Client: The target is an SMI1/KNR4 family protein from uncultured Muribaculum sp.: MKELIPNGEDEYYPILVNYSSDFYTLKVSEGKENGIFLIEHDFDYPTKIHNSFEDFLRTIIACYQEKIYFLDDDGYLDMNFDEERLIGQKYNPDIDYWFED

The starting nanobody, with both chains numbered sequentially, is: QVQLQESGGGSVQAGGSLRLSCVASGSGVSIIVADWYRQAPGKQRELVAGIDRDGDTRYGDFVKGRFTISRDNAKNTVYLQMDSLKPEDTAVYYCAAPLRINGKITPNYWGHGTQVTVSS

Backbone model:
Amino acid sequence: MKELIPNGEDEYYPILVNYSSDFYTLKVSEGKENGIFLIEHDFDYPTKIHNSFEDFLRTIIACYQEKIYFLDDDGYLDMNFDEERLIGQKYNPDIDYWFED
Amino acid sequence: QVQLQESGGGSVQAGGSLRLSCVASGSGVSIIVADWYRQAPGKQRELVAGIDRDGDTRYGDFVKGRFTISRDNAKNTVYLQMDSLKPEDTAVYYCAAPLRINGKITPNYWGHGTQVTVSS
């Protein structure tokens, strides 16, 4: 329980949650930003998805600009997963998450 | 065939300026988000600047206001204006972008690179 006390160790700060209770978190190591990690409700480990908060924002903004994220006819947010992956690869070229099937 | 092609490289004295261009050619093509990268001998490729479809920009920390990225969507062209050049800016400069070709997004296309050489 107290194993989360940092001593040069990592801390994860929630920044977003989706409707499936997946958390987008900012990892902080020794007081410095160290990436954006996805914590899925049915998965035990954080998955790195961006190297920085800036890469996170640029990926999301590009996906809106390109209509990869869109509202369906009922007003719900939807997306083209294949296109999102390609934009994610552009902004996050060294992160395996965007290259896995 | 769809291509990205850089131009505008060359040799210049320290303190000088160069303007690089990157043109996307082909039918039904548009540039989504474009980046300029550079690679000096023995070093890893590093981001210089990026510009999204709406013209929002980003820059590598080493740029420090010396370079300006811009785009002209009517010409499918992205520019890098490089001012106050230093010898450490010597590198091959590459343009890279995913494209939209007839409505479909592609993986990143890369140009062949253009040499920039800055002498003391």

Consultant: All structures and binding outcomes here are computed, not measured.

Client: The first step mutates the binder with V33T, D54A and I105K. Val33 touches target Lys90 and Tyr91, Asp54 hydrogen-bonds to Gln65, and Ile105 contacts Ile68, Glu83 and Leu86. Does binding improve over the starting reference?

Consultant: No, predicted binding declines, and no reliable pose emerges. Losing two hydrophobic side chains and a hydrogen bond may be responsible.

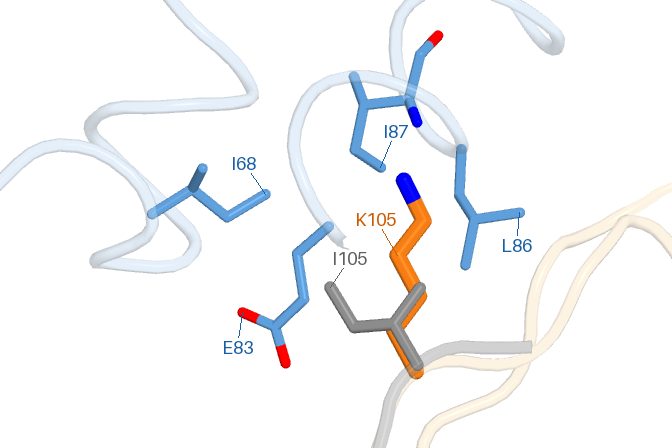
I105K near target Ile68, Glu83 and Leu86, with the old side chain gray, the new orange and the target blue. The close-ups each come from a single predicted structure, whose polar contacts are dashed; only those that persist from model to model count as bonds in the text.

Client: Next come R58L, I105N and P107R. Binder Arg58 lies against target Tyr91 and the target's own Arg58, while Ile105 and Pro107 touch Leu86. Weaker or stronger?

Consultant: Weaker, by prediction, with placement uncertain. Polar replacements may suit Leu86 poorly.

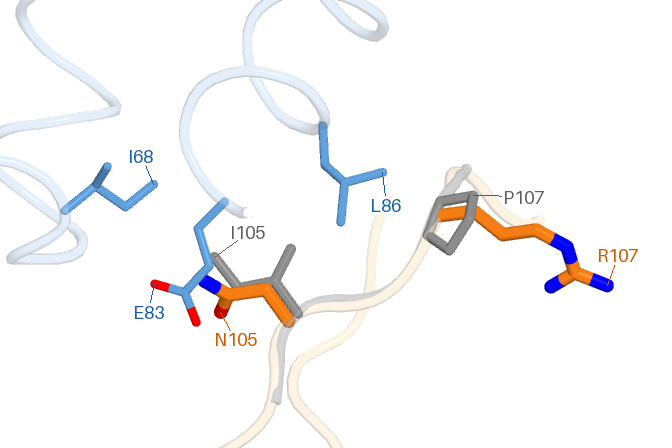
I105N and P107R near target Ile68, Glu83 and Leu86.

Client: Would I32G, D56I and T57N help? Ile32 touches target Glu66, Asp56 has no steady partner, and Thr57 makes a backbone hydrogen bond with target Arg58.

Consultant: No, they should hinder engagement. Without a dependable pose, the cause is unclear.

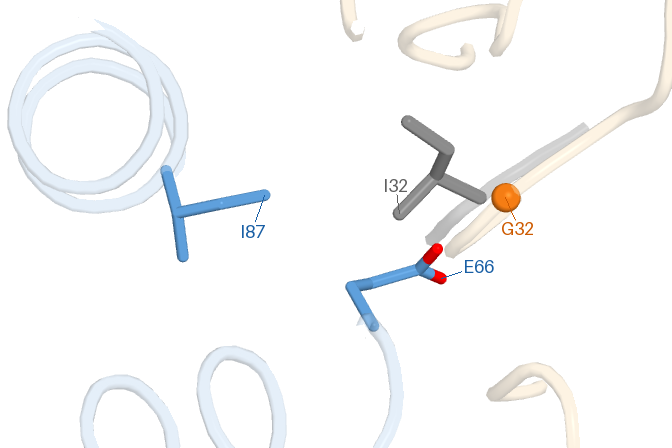
I32G near target Glu66 and Ile87.

Client: Do P98L, I105F and T106P improve binding? Pro98 rests on target Lys90, Ile105 on Ile68, Glu83 and Leu86, and Thr106 grazes Leu86.

Consultant: No, modelled binding falls, with no settled arrangement. A bulky ring or relocated proline could distort CDR3, the third binding loop.

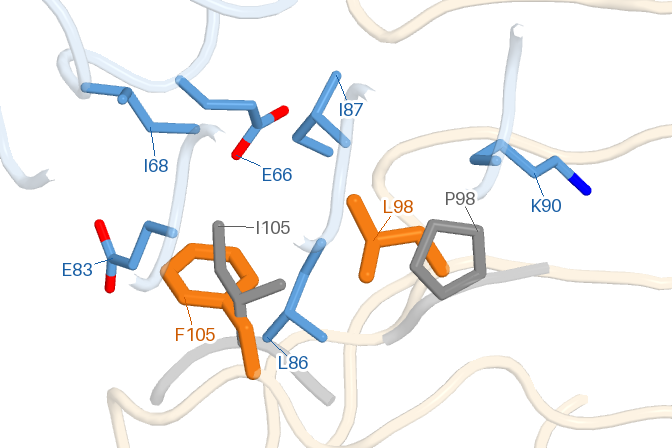
I105F and P98L near target Glu83, Leu86, Ile87 and Lys90.

Client: Consider D52L, P98M and I105L. Asp52 hydrogen-bonds to target Gln65, Pro98 meets Lys90, and Ile105 meets Ile68, Glu83 and Leu86. Weaker or stronger?

Consultant: Much stronger, the prediction says, so this becomes the reference. Leu52 lies against target Arg58, Ile61 and Gln65. Met98 reaches Leu86, Ile87 and Lys90, and Leu105 trades Ile68 for Ile87. Binder Arg53 gains a backbone hydrogen bond with Gln65 but loses packing against Glu66. Burying more hydrophobic helix surface probably helps, though the three mutations share the credit.

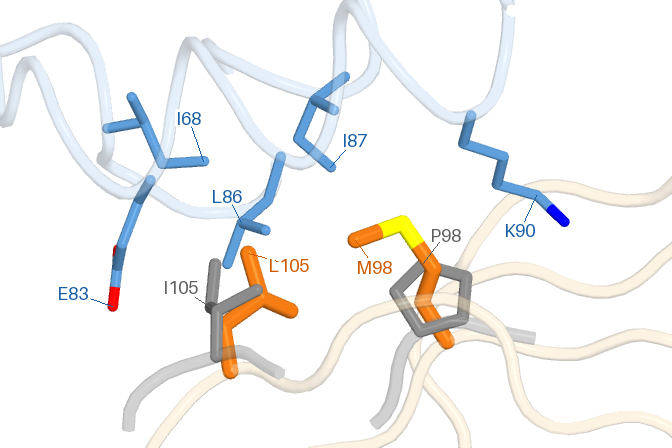
I105L and P98M near target Glu83, Leu86, Ile87 and Lys90.

Client: Would R100Y, G103Y and N108Q help? Arg100 forms salt bridges with target Glu66 and Glu83, Gly103 has no regular contact, and Asn108 hydrogen-bonds to Lys90.

Consultant: No, they should hinder engagement severely. No convincing pose remains, and tyrosine lacks the positive charge those glutamates likely favor.

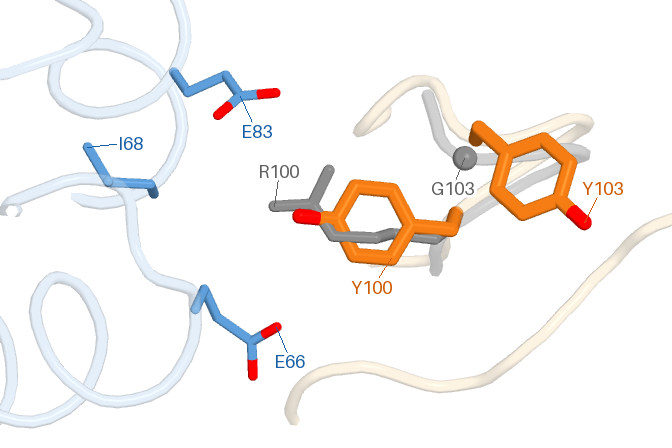
R100Y and G103Y near target Glu66, Ile68 and Glu83.

Client: Do D35N, I51E and G103I improve on the reference? Asp35 forms a salt bridge with target Lys90, Ile51 brushes target Arg58, and Gly103 lacks a steady partner.

Consultant: No, predicted binding drops sharply, leaving the pose unresolved. Asparagine forfeits the charge pairing, and Glu51 may disturb a position that usually faces a nanobody's core.

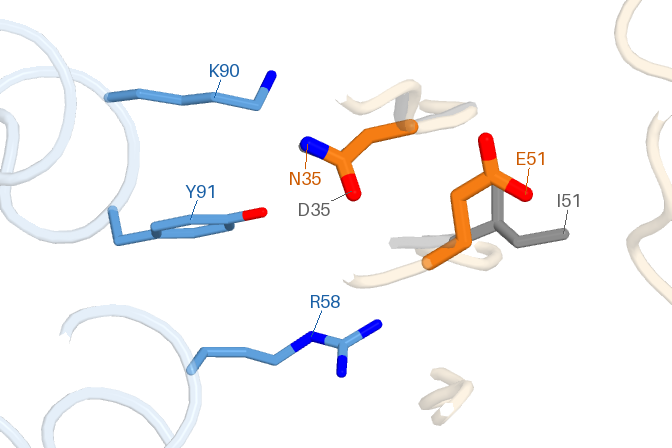
D35N and I51E near target Arg58, Lys90 and Tyr91.

Client: Take D35E, G50M and A97D. Asp35 pairs with target Lys90, Ala97 skims it, and Gly50 skims target Arg58. Weaker or stronger?

Consultant: Far weaker, as modelled. Glu35 keeps the salt bridge, Met50 grazes Lys90, and Asp97 finds no steady partner. Binder Leu52 shifts from target Arg58 and Ile61 toward Tyr91, suggesting that added bulk unseats CDR2.

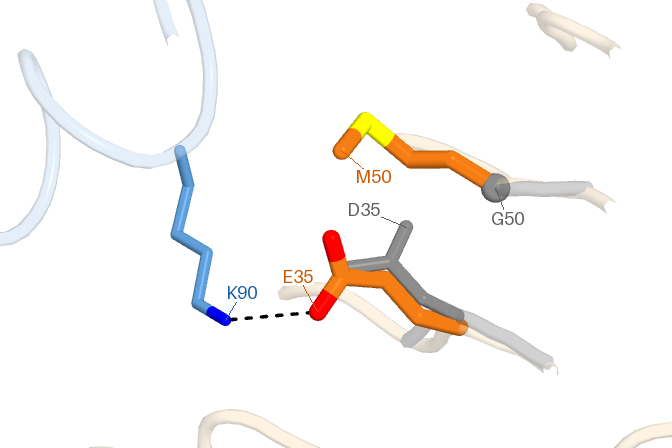
D35E and G50M near target Lys90.

Client: Would I32Y, D35W and R58E help? Ile32 touches target Glu66 and Asp35 pairs with Lys90. Binder Arg58 bridges to target Asp55 and contacts target Arg58 and Tyr91.

Consultant: No, they should hurt greatly, and placement is unreliable. Tryptophan removes a salt bridge and adds bulk, which could mask the other mutations' effects.

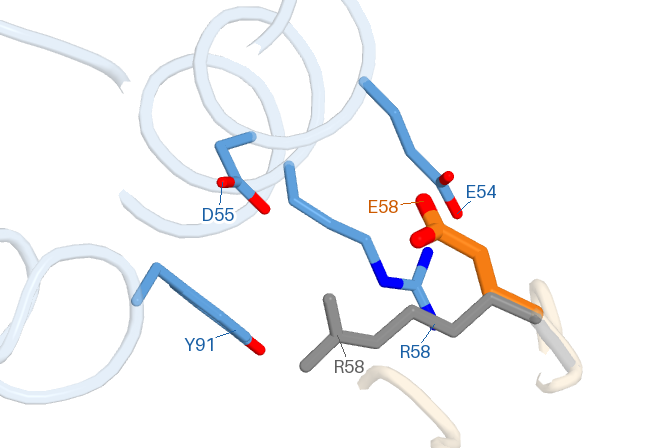
R58E near target Asp55, Arg58 and Tyr91.

Client: Do A96G, L105F and N108M improve binding? Ala96 grazes target Lys90, Asn108 hydrogen-bonds to it, and Leu105 covers Glu83, Leu86 and Ile87.

Consultant: No, computed binding falls steeply, without a credible pose. Methionine gives up the hydrogen bond, and phenylalanine may fit poorly.

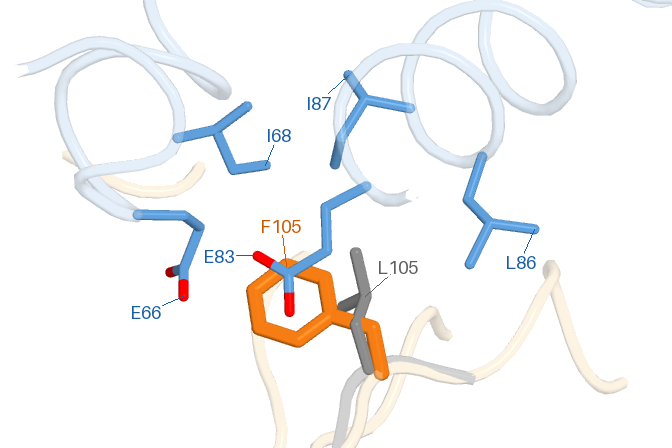
L105F near target Glu83, Leu86 and Ile87.

Client: Now T57S, R58S and M98T. Binder Thr57 and Arg58 adjoin target Arg58, and Met98 spans Leu86, Ile87 and Lys90. Weaker or stronger?

Consultant: Much weaker, by prediction. Ser58 hydrogen-bonds to target Arg58, but Ser57 loses contact, Thr98 only grazes Lys90, and binder Asn108 releases that lysine. Threonine seems too short to replace methionine's packing.

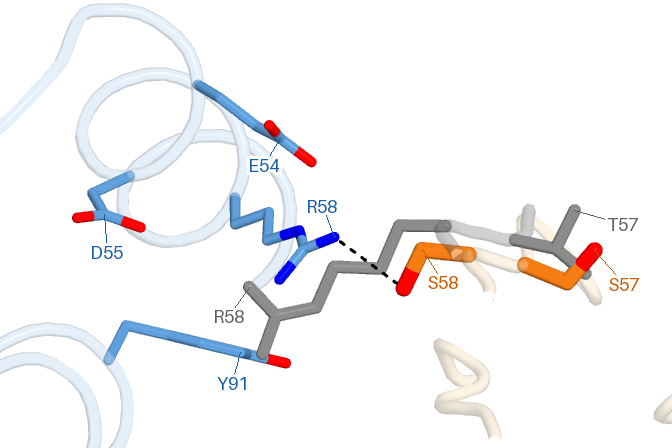
R58S and T57S near target Asp55, Arg58 and Tyr91.

Client: Would D35F, I51E and R100K help? Asp35 pairs with target Lys90, Ile51 brushes target Arg58, and Arg100 bridges Glu66 and Glu83.

Consultant: No, they should impair engagement badly, with no trustworthy pose. Phenylalanine cannot form a salt bridge, and lysine may span two glutamates less well than arginine.

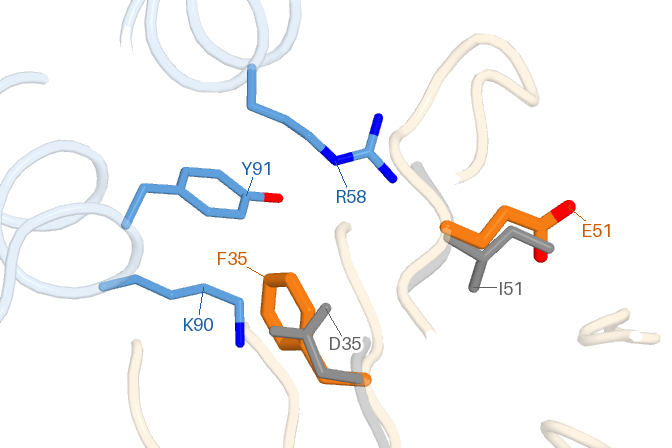
D35F and I51E near target Arg58, Lys90 and Tyr91.

Client: Do I32A, T57P and R58E improve binding? Ile32 touches target Glu66, Thr57 grazes target Arg58, and binder Arg58 sits near that like charge while pairing with Asp55.

Consultant: Yes, predicted binding improves, making this the reference. Glu58 forms a salt bridge with target Arg58, while Ala32 and Pro57 keep their predecessors' contacts. Binder Leu52 adds target Ala62 and Tyr91, though Asp54 loses a hydrogen bond to Gln65. Turning repulsion into attraction plausibly helps, but R58E also appeared in a losing combination, so context matters.

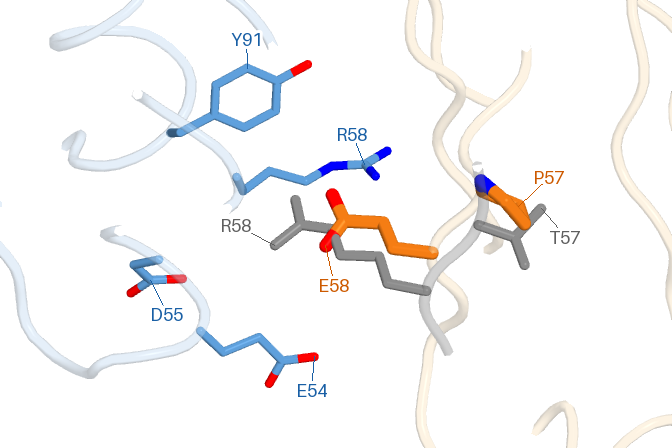
R58E and T57P near target Asp55, Arg58 and Tyr91.

Client: Consider G50T, D54Y and L105V. Gly50 and Asp54 make backbone hydrogen bonds with target Arg58 and Gln65 respectively, and Leu105 covers Glu83, Leu86 and Ile87. Weaker or stronger?

Consultant: Far weaker in the prediction, with no clear placement. Larger residues may crowd CDR2, while valine has less reach than leucine.

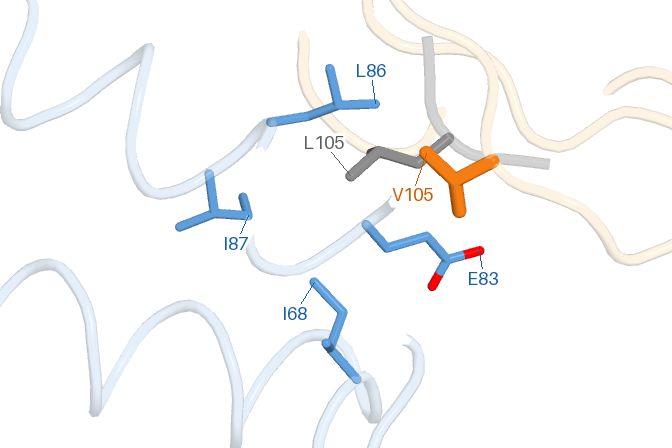
L105V near target Glu83, Leu86 and Ile87.

Client: Would L52F, L105I and N108Y help? Leu52 contacts target Arg58, Ile61, Ala62, Gln65 and Tyr91, Leu105 meets Glu83, Leu86 and Ile87, and Asn108 hydrogen-bonds to Lys90.

Consultant: No, they should hinder engagement markedly. Tyr108 still bonds to Lys90, but Phe52 loses Tyr91, and Ile105 exchanges Leu86 and Ile87 for Glu66. Binder Gly50 and Asp56 lose hydrogen bonds, although Asp54 regains one. Side-chain shape apparently matters as well as hydrophobicity.

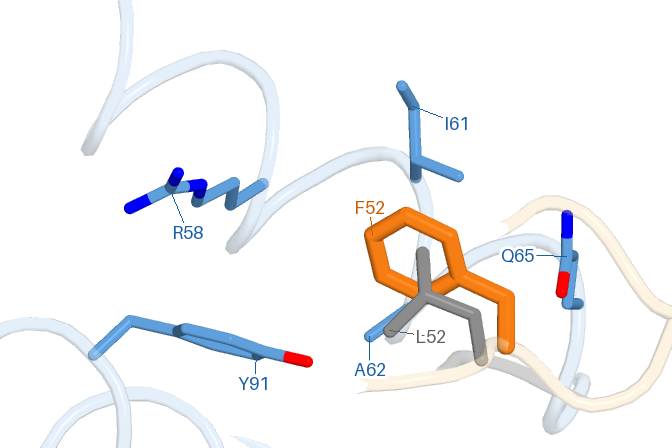
L52F near target Arg58, Ile61, Ala62, Gln65 and Tyr91.

Client: Do D54G, K104T and L105V improve binding? Asp54 lies against target Gln65, Lys104 brushes Glu83, and Leu105 covers Glu83, Leu86 and Ile87.

Consultant: No, predicted binding plunges and the pose is doubtful. All three shorten side chains, probably sacrificing contact.

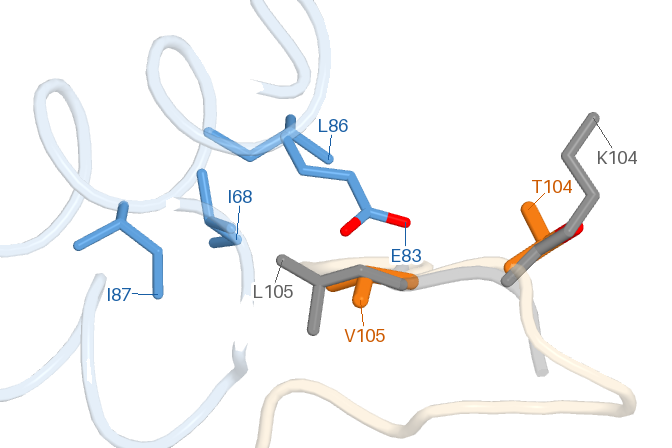
L105V and K104T near target Glu83, Leu86 and Ile87.

Client: Take I51P, R100D and K104R. Ile51 grazes target Arg58, Arg100 bridges Glu66 and Glu83, and Lys104 skims Glu83. Weaker or stronger?

Consultant: Much weaker, as computed, and in a different pose. Pro51 meets target Ser21 and His41, Arg104 pairs with Glu11, and Asp100 has no steady partner. Charge reversal beside two glutamates may disfavor the original site.

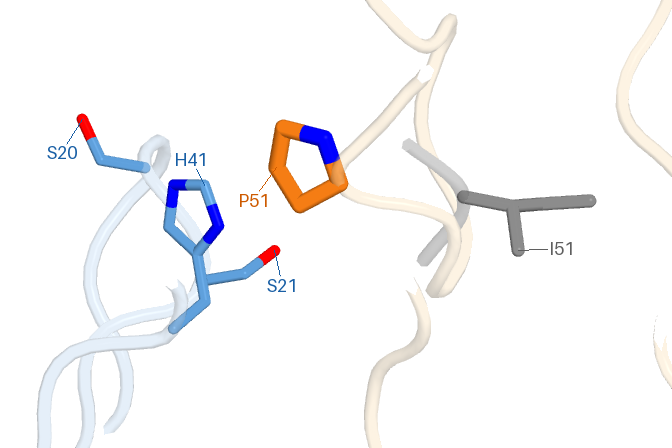
I51P near target Ser20, Ser21 and His41.

Client: Would L52Y, L105N and P107Y help? Leu52 sits among five target residues, including Ile61 and Tyr91, while Leu105 and Pro107 share Leu86.

Consultant: No, they should hinder engagement severely, with no firm pose. Tyrosines may be too bulky and asparagine too polar for these surfaces.

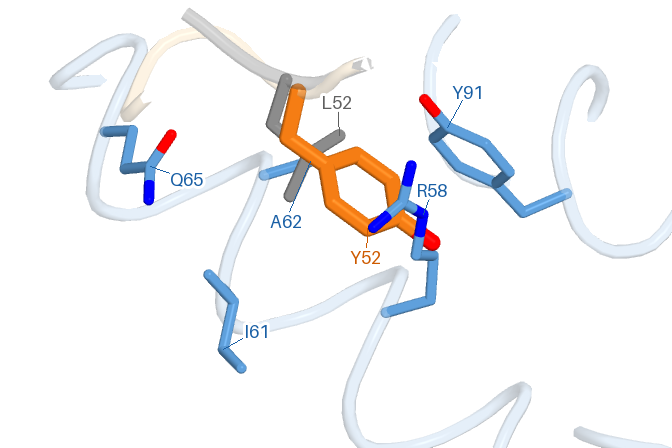
L52Y near target Arg58, Ile61, Ala62, Gln65 and Tyr91.

Client: Which design is best overall, and what does this target want?

Consultant: The best carries I32A, D52L, T57P, R58E, P98M and I105L: QVQLQESGGGSVQAGGSLRLSCVASGSGVSIAVADWYRQAPGKQRELVAGILRDGDPEYGDFVKGRFTISRDNAKNTVYLQMDSLKPEDTAVYYCAAMLRINGKLTPNYWGHGTQVTVSS

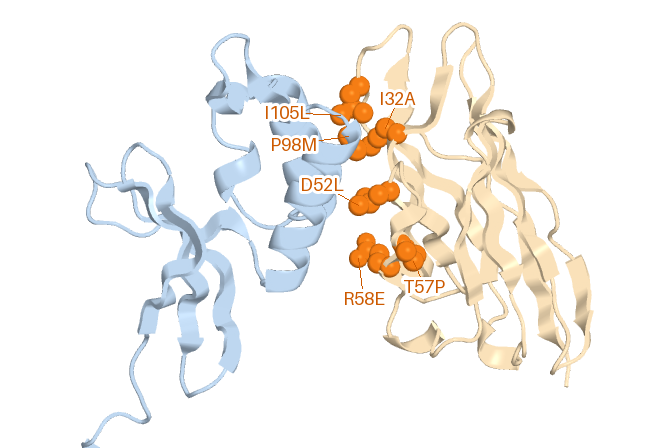
The final complex, with the target pale blue, the binder pale orange and mutated side chains as orange spheres.

Consultant: It is predicted to bind far better than the start, with a moderately confident interface. Every step combines mutations, so individual preferences remain inferences.

The predictions favor aliphatic side chains on two helical patches: binder Leu52 against target Ile61, Ala62 and Tyr91, and Met98 and Leu105 against Leu86 and Ile87. Around them, they favor complementary charges: binder Asp35 for target Lys90, Glu58 for target Arg58, Arg53 for Glu66, and Arg100 for Glu66 and Glu83. Hydrogen bonds from binder Gly50 and Asp56 to target Arg58, Asp54 to Gln65, and Asn108 to Lys90 complete the fit.

They argue against aromatic rings at binder positions 52 and 105, short or polar residues at 98 and 105, enlarging Gly50, and removing the charges at 35 and 100.